Nanobody mutations against a putative zinc ribbon domain-containing protein

The target was a putative zinc ribbon domain-containing protein from Bacillota, possibly a single domain of it: MKKYKNCQSCGMPFSKDAKDGGTEKNGEKSTRYCSHCYENGAFTLPHITVDGMKQIVENKIVSFGFPRFLSKFFTRSIHKLERWSGTPNKTKRL

The starting binder was this nanobody, numbered sequentially rather than by an antibody scheme: QVQLQESGGGLVQPGGSLRLSCAASGFTLSRYFMNWVRQAPGEGREWVSSIDPDDGTTYYADSVKGRFTIARDNVKNTLYLLMDSLKSDDTAVYYCARLPFRPDDYSWDVPSWGQGTQVTVSS

Folding the sequences together gives this model.
Amino acid sequence: MKKYKNCQSCGMPFSKDAKDGGTEKNGEKSTRYCSHCYENGAFTLPHITVDGMKQIVENKIVSFGFPRFLSKFFTRSIHKLERWSGTPNKTKRL
Amino acid sequence: QVQLQESGGGLVQPGGSLRLSCAASGFTLSRYFMNWVRQAPGEGREWVSSIDPDDGTTYYADSVKGRFTIARDNVKNTLYLLMDSLKSDDTAVYYCARLPFRPDDYSWDVPSWGQGTQVTVSS
């Protein structure tokens, strides 16, 4: 059961994750992280910085045909997600 | 259900003007970044203009600045693109797009798109 509506690493909504979350080492679905960020109990990019994650998300928004300055509206709060802040955040909890 | 329906395209001579409309249903248009994006034959999508939901600030691609105006009518829940001084390079299918941004849940989502309206500027 998901604790959040969105991935606590990259911010993507779980409703847009075809695999409905990443996996823990025992194969169970993560309650906090999407399938692109988390697999087999570990982050897929374990050494990436929060700034690196912001750039990945910004590049995705740009790939939809939008300018980079607009993409920054969607990444300005990534540092508040649980992976980067180390605490539960103020996003809507399920 | 979110729906976007563009209209107002057509054939126009260089230097002419058109007004595109995008009727939105299933959401309140003024709560989202609303955008115009165009696609010429054989090319990728090109961003044209956006309007900020918070303060109504408008943004334009360099290629259309001074010629195009984005506007919205919150009563009619409709987005507009007023196009003046049209050039052959403006020939494209024009799409209305919603960028779902929810600041209180720190999330982003894929855009919602309309079906597009064809603008053809005769050379």

All structures and binding effects described here were computed, and none was measured.

1. The first design carried L99R, in the binder's CDR3 loop. In the starting nanobody, our initial reference, L99 rested against the target's F66 and F74. What happened to predicted binding with L99R was that it went down. The variant could not be placed on the target with confidence, so there were no new contacts to inspect. A charged group is costly to bury between aromatic rings, which may have been the trouble. The leucine stayed.

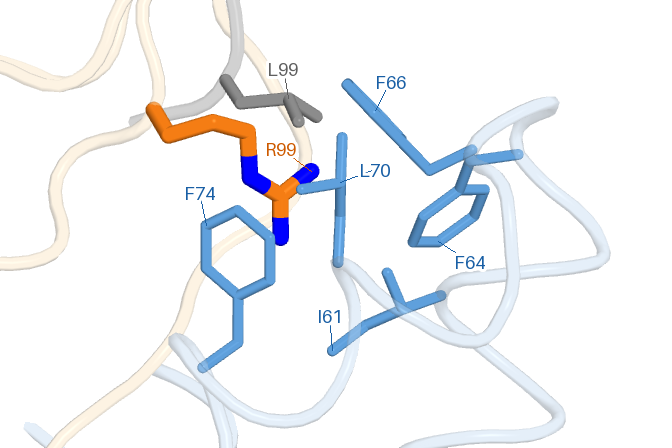
L99R is shown with target I61, F64, F66, L70 and F74, with the old side chain in gray, the new one in orange and the target's residues in blue. Each close-up shows one of several predicted models, with close polar atoms joined by dashes; the text counts only contacts that most of the models share.

2. Next door in CDR3 came P100A, at a proline that only grazed the target's F74. In the P100A variant, the association with the target was predicted to be stronger than in the reference. Alanine made equally slight contact, while the binder's F101 lost touch with target F73 and R76, and its Y106 lost a backbone hydrogen bond to target N6. Those losses did not explain a gain, though removing proline's constraint on the backbone may have let the loop settle more comfortably. This design became the reference.

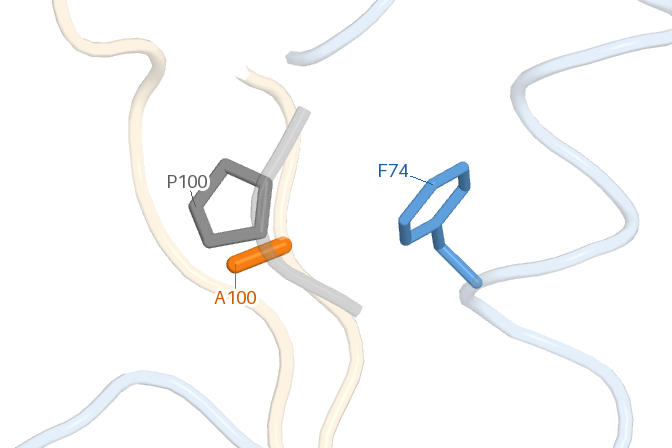
P100A is shown beside the target's F74.

3. D109R reversed a charge in CDR3, where the aspartate lay against the target's P13 and K16 and formed a salt bridge with that lysine. Variant D109R behaved in the prediction as a severely compromised binder. No reliable bound arrangement emerged. The likely reason was that a long, positive side chain turned attraction to K16 into repulsion, and the mutation was dropped.

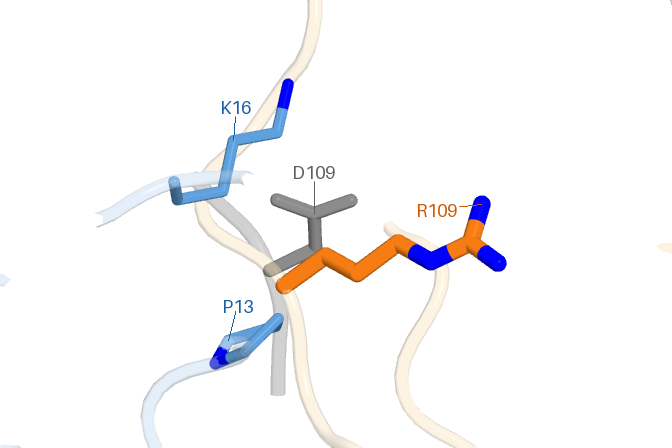
D109R is shown with the target's P13 and K16.

4. In CDR1, N35K replaced an asparagine that touched F66, in a loop of the target. Modelling N35K suggested much poorer binding to the target. The position of the nanobody was left uncertain. Lysine is longer than asparagine and carries a charge, and the space beside that phenyl ring plausibly offered it neither room nor enough water. N35 was retained.

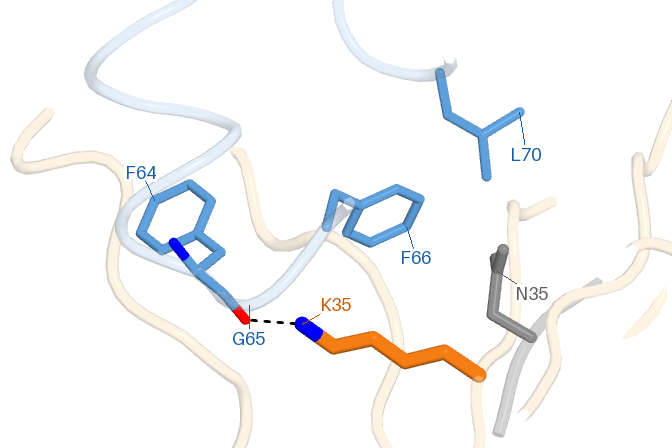
N35K is shown with target F64, G65, F66 and L70.

5. F101Y added a hydroxyl to a CDR3 ring that leaned on the target's F74. Applied to this binder, it yielded what was predicted to be a tighter binder of the target. The tyrosine preserved the F74 contact and formed a hydrogen bond to target S77, although a backbone hydrogen bond between binder W47 and target G65 disappeared. Tyrosine seemed to suit a stretch of helix where an aromatic residue and a polar one lay about a turn apart. F101Y joined P100A in the reference.

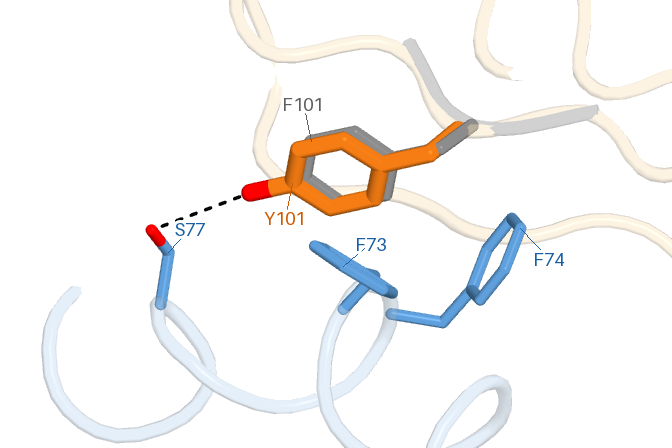
F101Y is shown with target F73, F74 and S77.

6. L99I exchanged the binder's leucine, still against target F66 and F74, for its isomer. The L99I variant was expected to bind the target less well than the reference. Isoleucine reached both rings, but the framework residue R45 lost its hydrogen bond to the backbone of target F64. Branching closer to the backbone may have shifted the fit, so being hydrophobic was apparently not enough here. The reference kept L99.

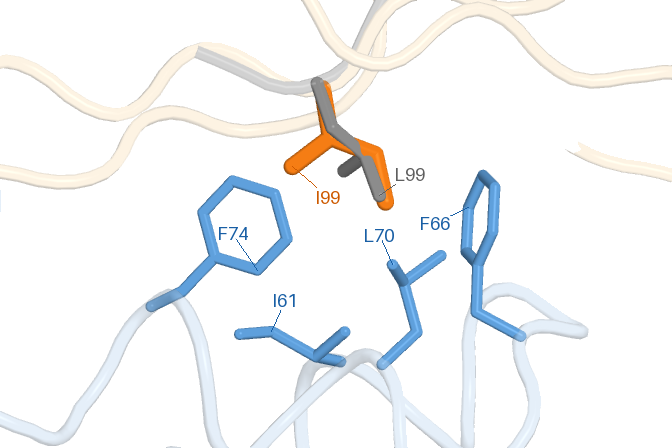
L99I is shown with target I61, F66, L70 and F74.

7. Y101L put an aliphatic side chain in place of the binder's tyrosine, which touched target F74 and hydrogen-bonded to S77. With Y101L, computed binding went down. Leucine found no steady partner on the target. Elsewhere, binder A100 settled against target F74 and binder Y106 regained its backbone bond to N6, but the target's K16 lost its contact with binder V110 and had the like-charged R98 of the binder nearby. Leucine presumably lacked the reach and flat face of the ring, and Y101 remained.

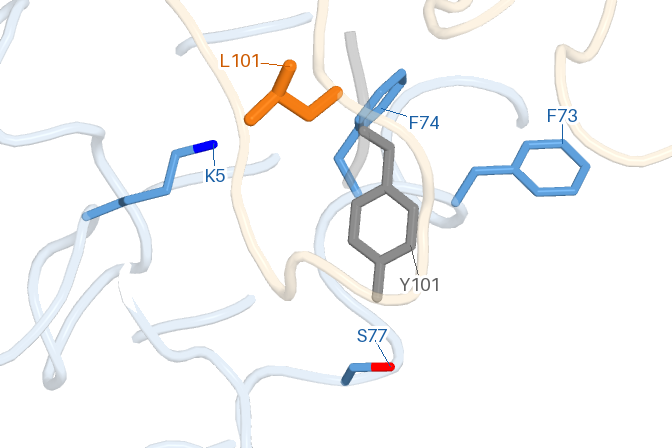
Y101L is shown with target K5, F73, F74 and S77.

8. L99F introduced an aromatic ring where the binder's leucine met target F66 and F74. In the L99F variant, the modelled association was weaker than in the reference. Yet phenylalanine kept both partners and also reached target I61 and F64, while binder W47 gained contact with target L70. The contacts alone did not account for the result. Together with arginine and isoleucine, it suggested a site fitted to leucine's particular size and shape, and the mutation was set aside.

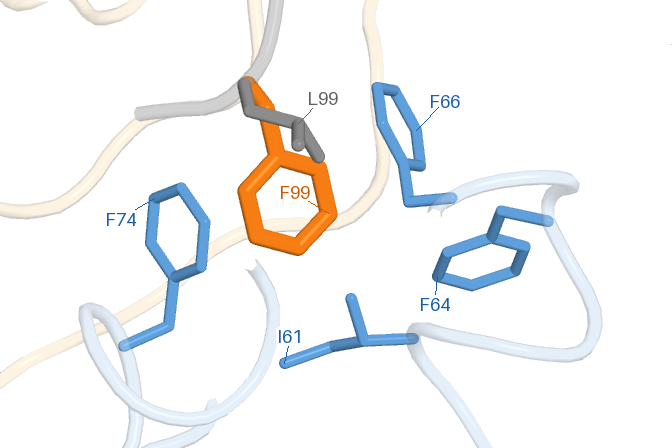
L99F is shown with target I61, F64, F66 and F74.

9. D109H placed a largely neutral ring at the CDR3 aspartate that contacted target P13 and paired with K16. Variant D109H behaved computationally as a compromised binder. Histidine still touched P13, but the salt bridge was gone, and binder Y101 lost its hold on target F74 and S77. This fitted an electrostatic reading of position 109, in which removing the negative charge hurt and reversing it hurt more. The aspartate was kept.

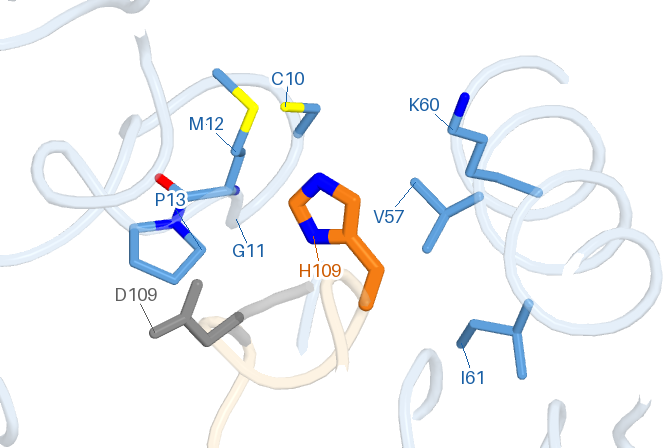
D109H is shown with the old binder laid onto the new pose, among target C10, G11, M12, P13, V57, K60 and I61.

10. F33G removed a CDR1 side chain that lay across the target's helical residues L70, F73 and F74. The calculation for F33G suggested far poorer binding. It produced no trustworthy placement of the nanobody. Glycine had nothing with which to cover that hydrophobic patch, and it may also have loosened CDR1. F33 stayed in the reference.

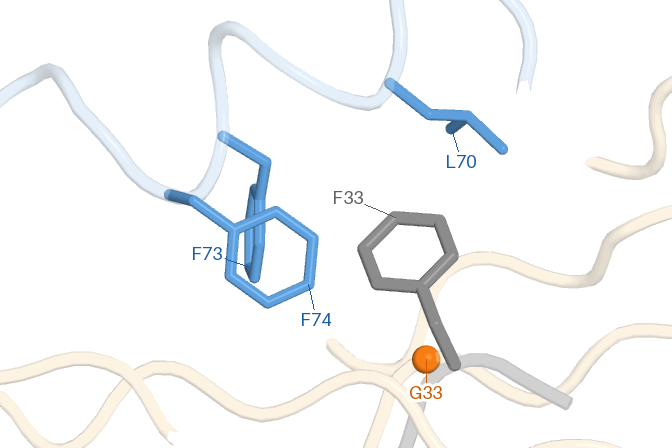
F33G is shown with target L70, F73 and F74.

11. Y101I replaced the binder's tyrosine, with its F74 contact and S77 hydrogen bond on the target, by a beta-branched residue. Applied to the reference, it yielded a much looser binder in the prediction. Isoleucine only brushed F74. A backbone bond from binder Y106 to target N6 and a contact between binder W108 and target I61 appeared, but evidently did not compensate. Across the residues tried, position 101 seemed to favor an aromatic ring, especially one bearing a hydroxyl, and tyrosine was retained.

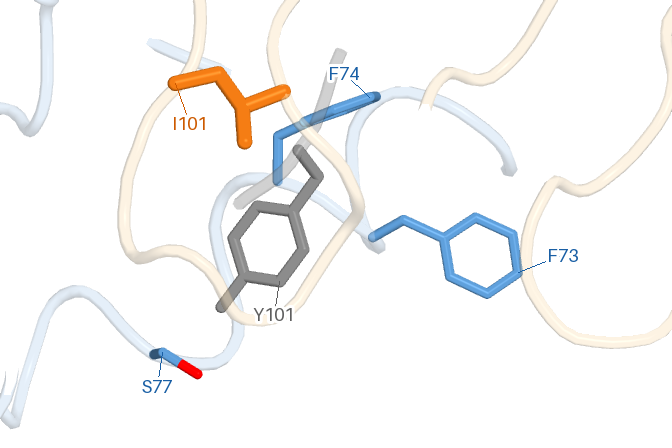
Y101I is shown with target F73, F74 and S77.

12. R102Y changed a CDR3 arginine that had no consistent contact with the target. The R102Y variant was expected to bind the target better than the reference. Tyrosine had no lasting partner either, so direct contacts offered no explanation. It may have influenced the loop's shape, or shedding a positive charge may have helped near a lysine-rich target. R102Y was carried forward with P100A and F101Y.

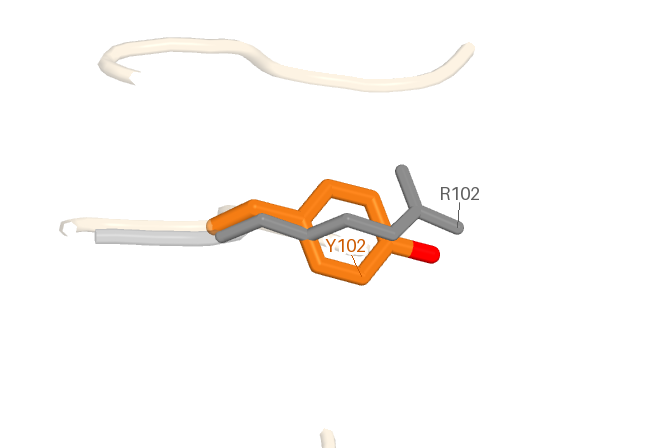
R102Y is shown with no target residue close enough to be drawn.

13. Y106G removed a large CDR3 side chain that rested on the target's S77, K80, L81 and N89. What happened to predicted binding was that it went up. Glycine merely skimmed target G11, S77, I78 and L81, but the backbone of binder P103 now hydrogen-bonded to S77 and K80, and binder Y101 reached target F73. Contacts from binder F33, L99 and Y101 to target F74, L70 and R76, respectively, were lost. Less bulk and more flexibility probably let the loop's backbone approach the helix. Y106G entered the reference.

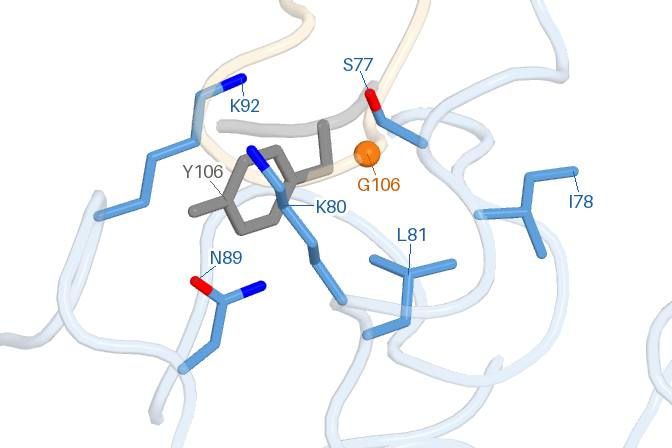
Y106G is shown with target S77, I78, K80, L81, N89 and K92.

14. S107L enlarged the next CDR3 residue, a serine in contact with the target's N6. In the S107L variant, the computed association was far weaker than in the reference. Leucine still touched N6, but the neighboring binder residue W108 lost its backbone-to-backbone hydrogen bond with target G11. The added bulk may have pushed this segment out of alignment with the target's loop. The serine stayed.

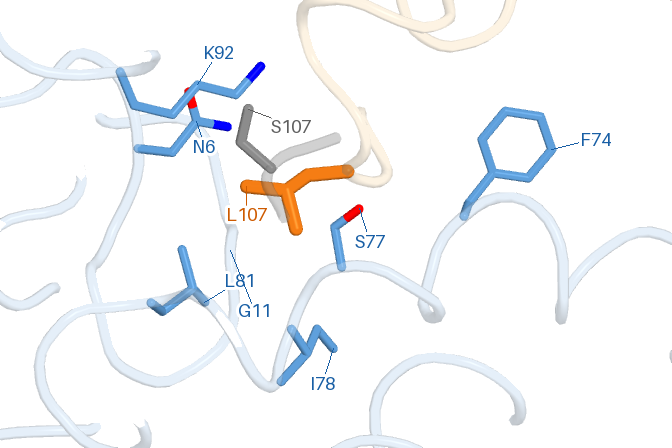
S107L is shown with target N6, G11, F74, S77, I78, L81 and K92.

15. A100W put the largest side chain where the binder's alanine made only glancing contact with target F74. Variant A100W behaved as a poorer binder in the prediction. For all its size, tryptophan engaged F74 just as lightly. Binder W113 gained contact with target F64, while binder D105 lost a hydrogen bond to target T91. With alanine favored over both proline and tryptophan, this position seemed to matter mainly for the loop's shape, and A100 was kept.

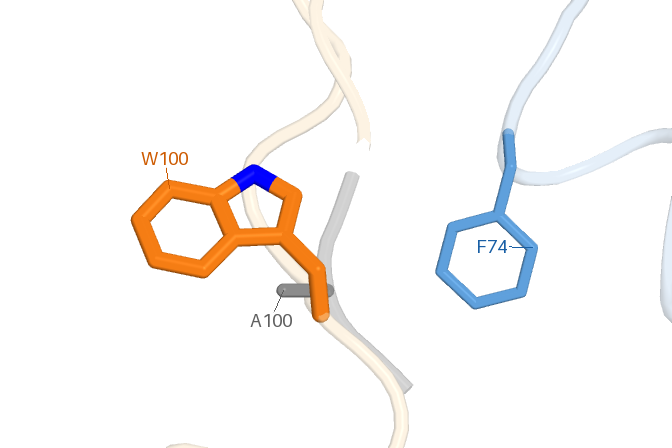
A100W is shown beside the target's F74.

16. V110R replaced a CDR3 valine that sat against the target's K16 and F64. Modelling V110R suggested much poorer binding to the target. Arginine kept both contacts, and binder Y101 even gained a hydrogen bond to target R76, so no lost contact explained the drop. The likely cost was a positive charge placed beside K16, at a spot that had suited a compact hydrophobic group. The mutation was not kept.

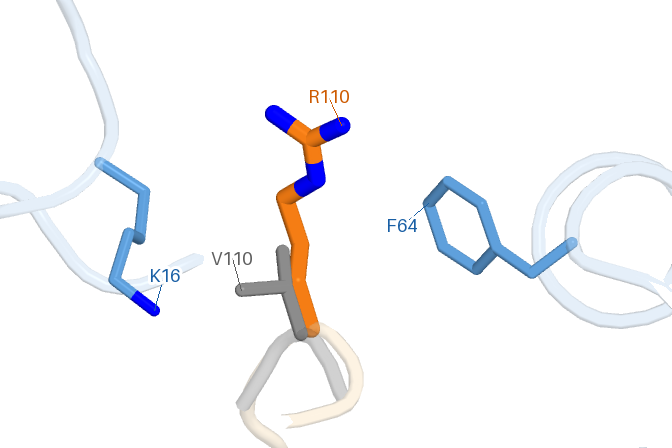
V110R is shown with the target's K16 and F64.

The best design overall was design 13, which combined P100A, F101Y, R102Y and Y106G, all in CDR3. It was predicted to bind far better than the starting nanobody, and its interface was modelled with confidence. Its sequence was: QVQLQESGGGLVQPGGSLRLSCAASGFTLSRYFMNWVRQAPGEGREWVSSIDPDDGTTYYADSVKGRFTIARDNVKNTLYLLMDSLKSDDTAVYYCARLAYYPDDGSWDVPSWGQGTQVTVSS

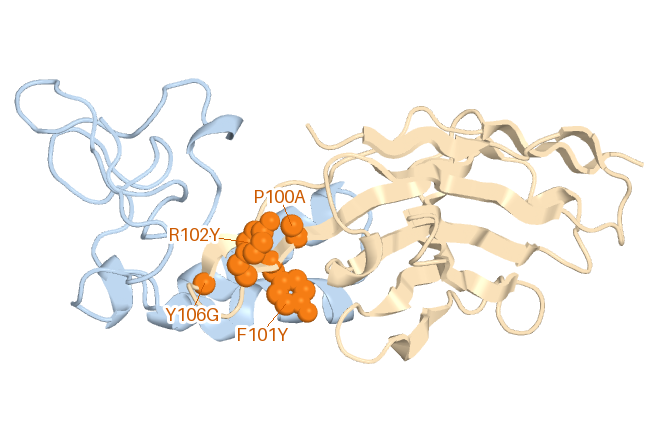
The whole final complex is shown with the target in pale blue, the binder in pale orange and the side chains that differ from the start as orange spheres.

What, then, did this target want from a binder? The predictions favored close-fitting, largely hydrophobic cover for its cluster of phenylalanines. In the final complex, target F66 was surrounded by binder N35, V37, W47, A97, L99, P111 and W113, while binder F33 covered target L70 and F73. Binder W108 lay against target G11, M12, V57, I61 and F74 and hydrogen-bonded to N6, C10 and G11. Neither W108 nor the framework was mutated, so their importance was inferred from contacts alone.

Among the binder positions tested, the predictions favored phenylalanine at 33, leucine specifically at 99, tyrosine at 101 and a compact valine at 110. They also favored aspartate at 109, although neither its salt bridge nor the hydrogen bond from Y101 to target S77 appeared among the final contacts. Small residues were preferred at 100, 106 and 107, apparently allowing the CDR3 backbone to make its own hydrogen bonds, and tyrosine was preferred to arginine at 102 without steady contact. The predictions argued against adding positive charge at 35, 99, 109 or 110, removing the rings at 33 or 101, and adding bulk at 100 or 107.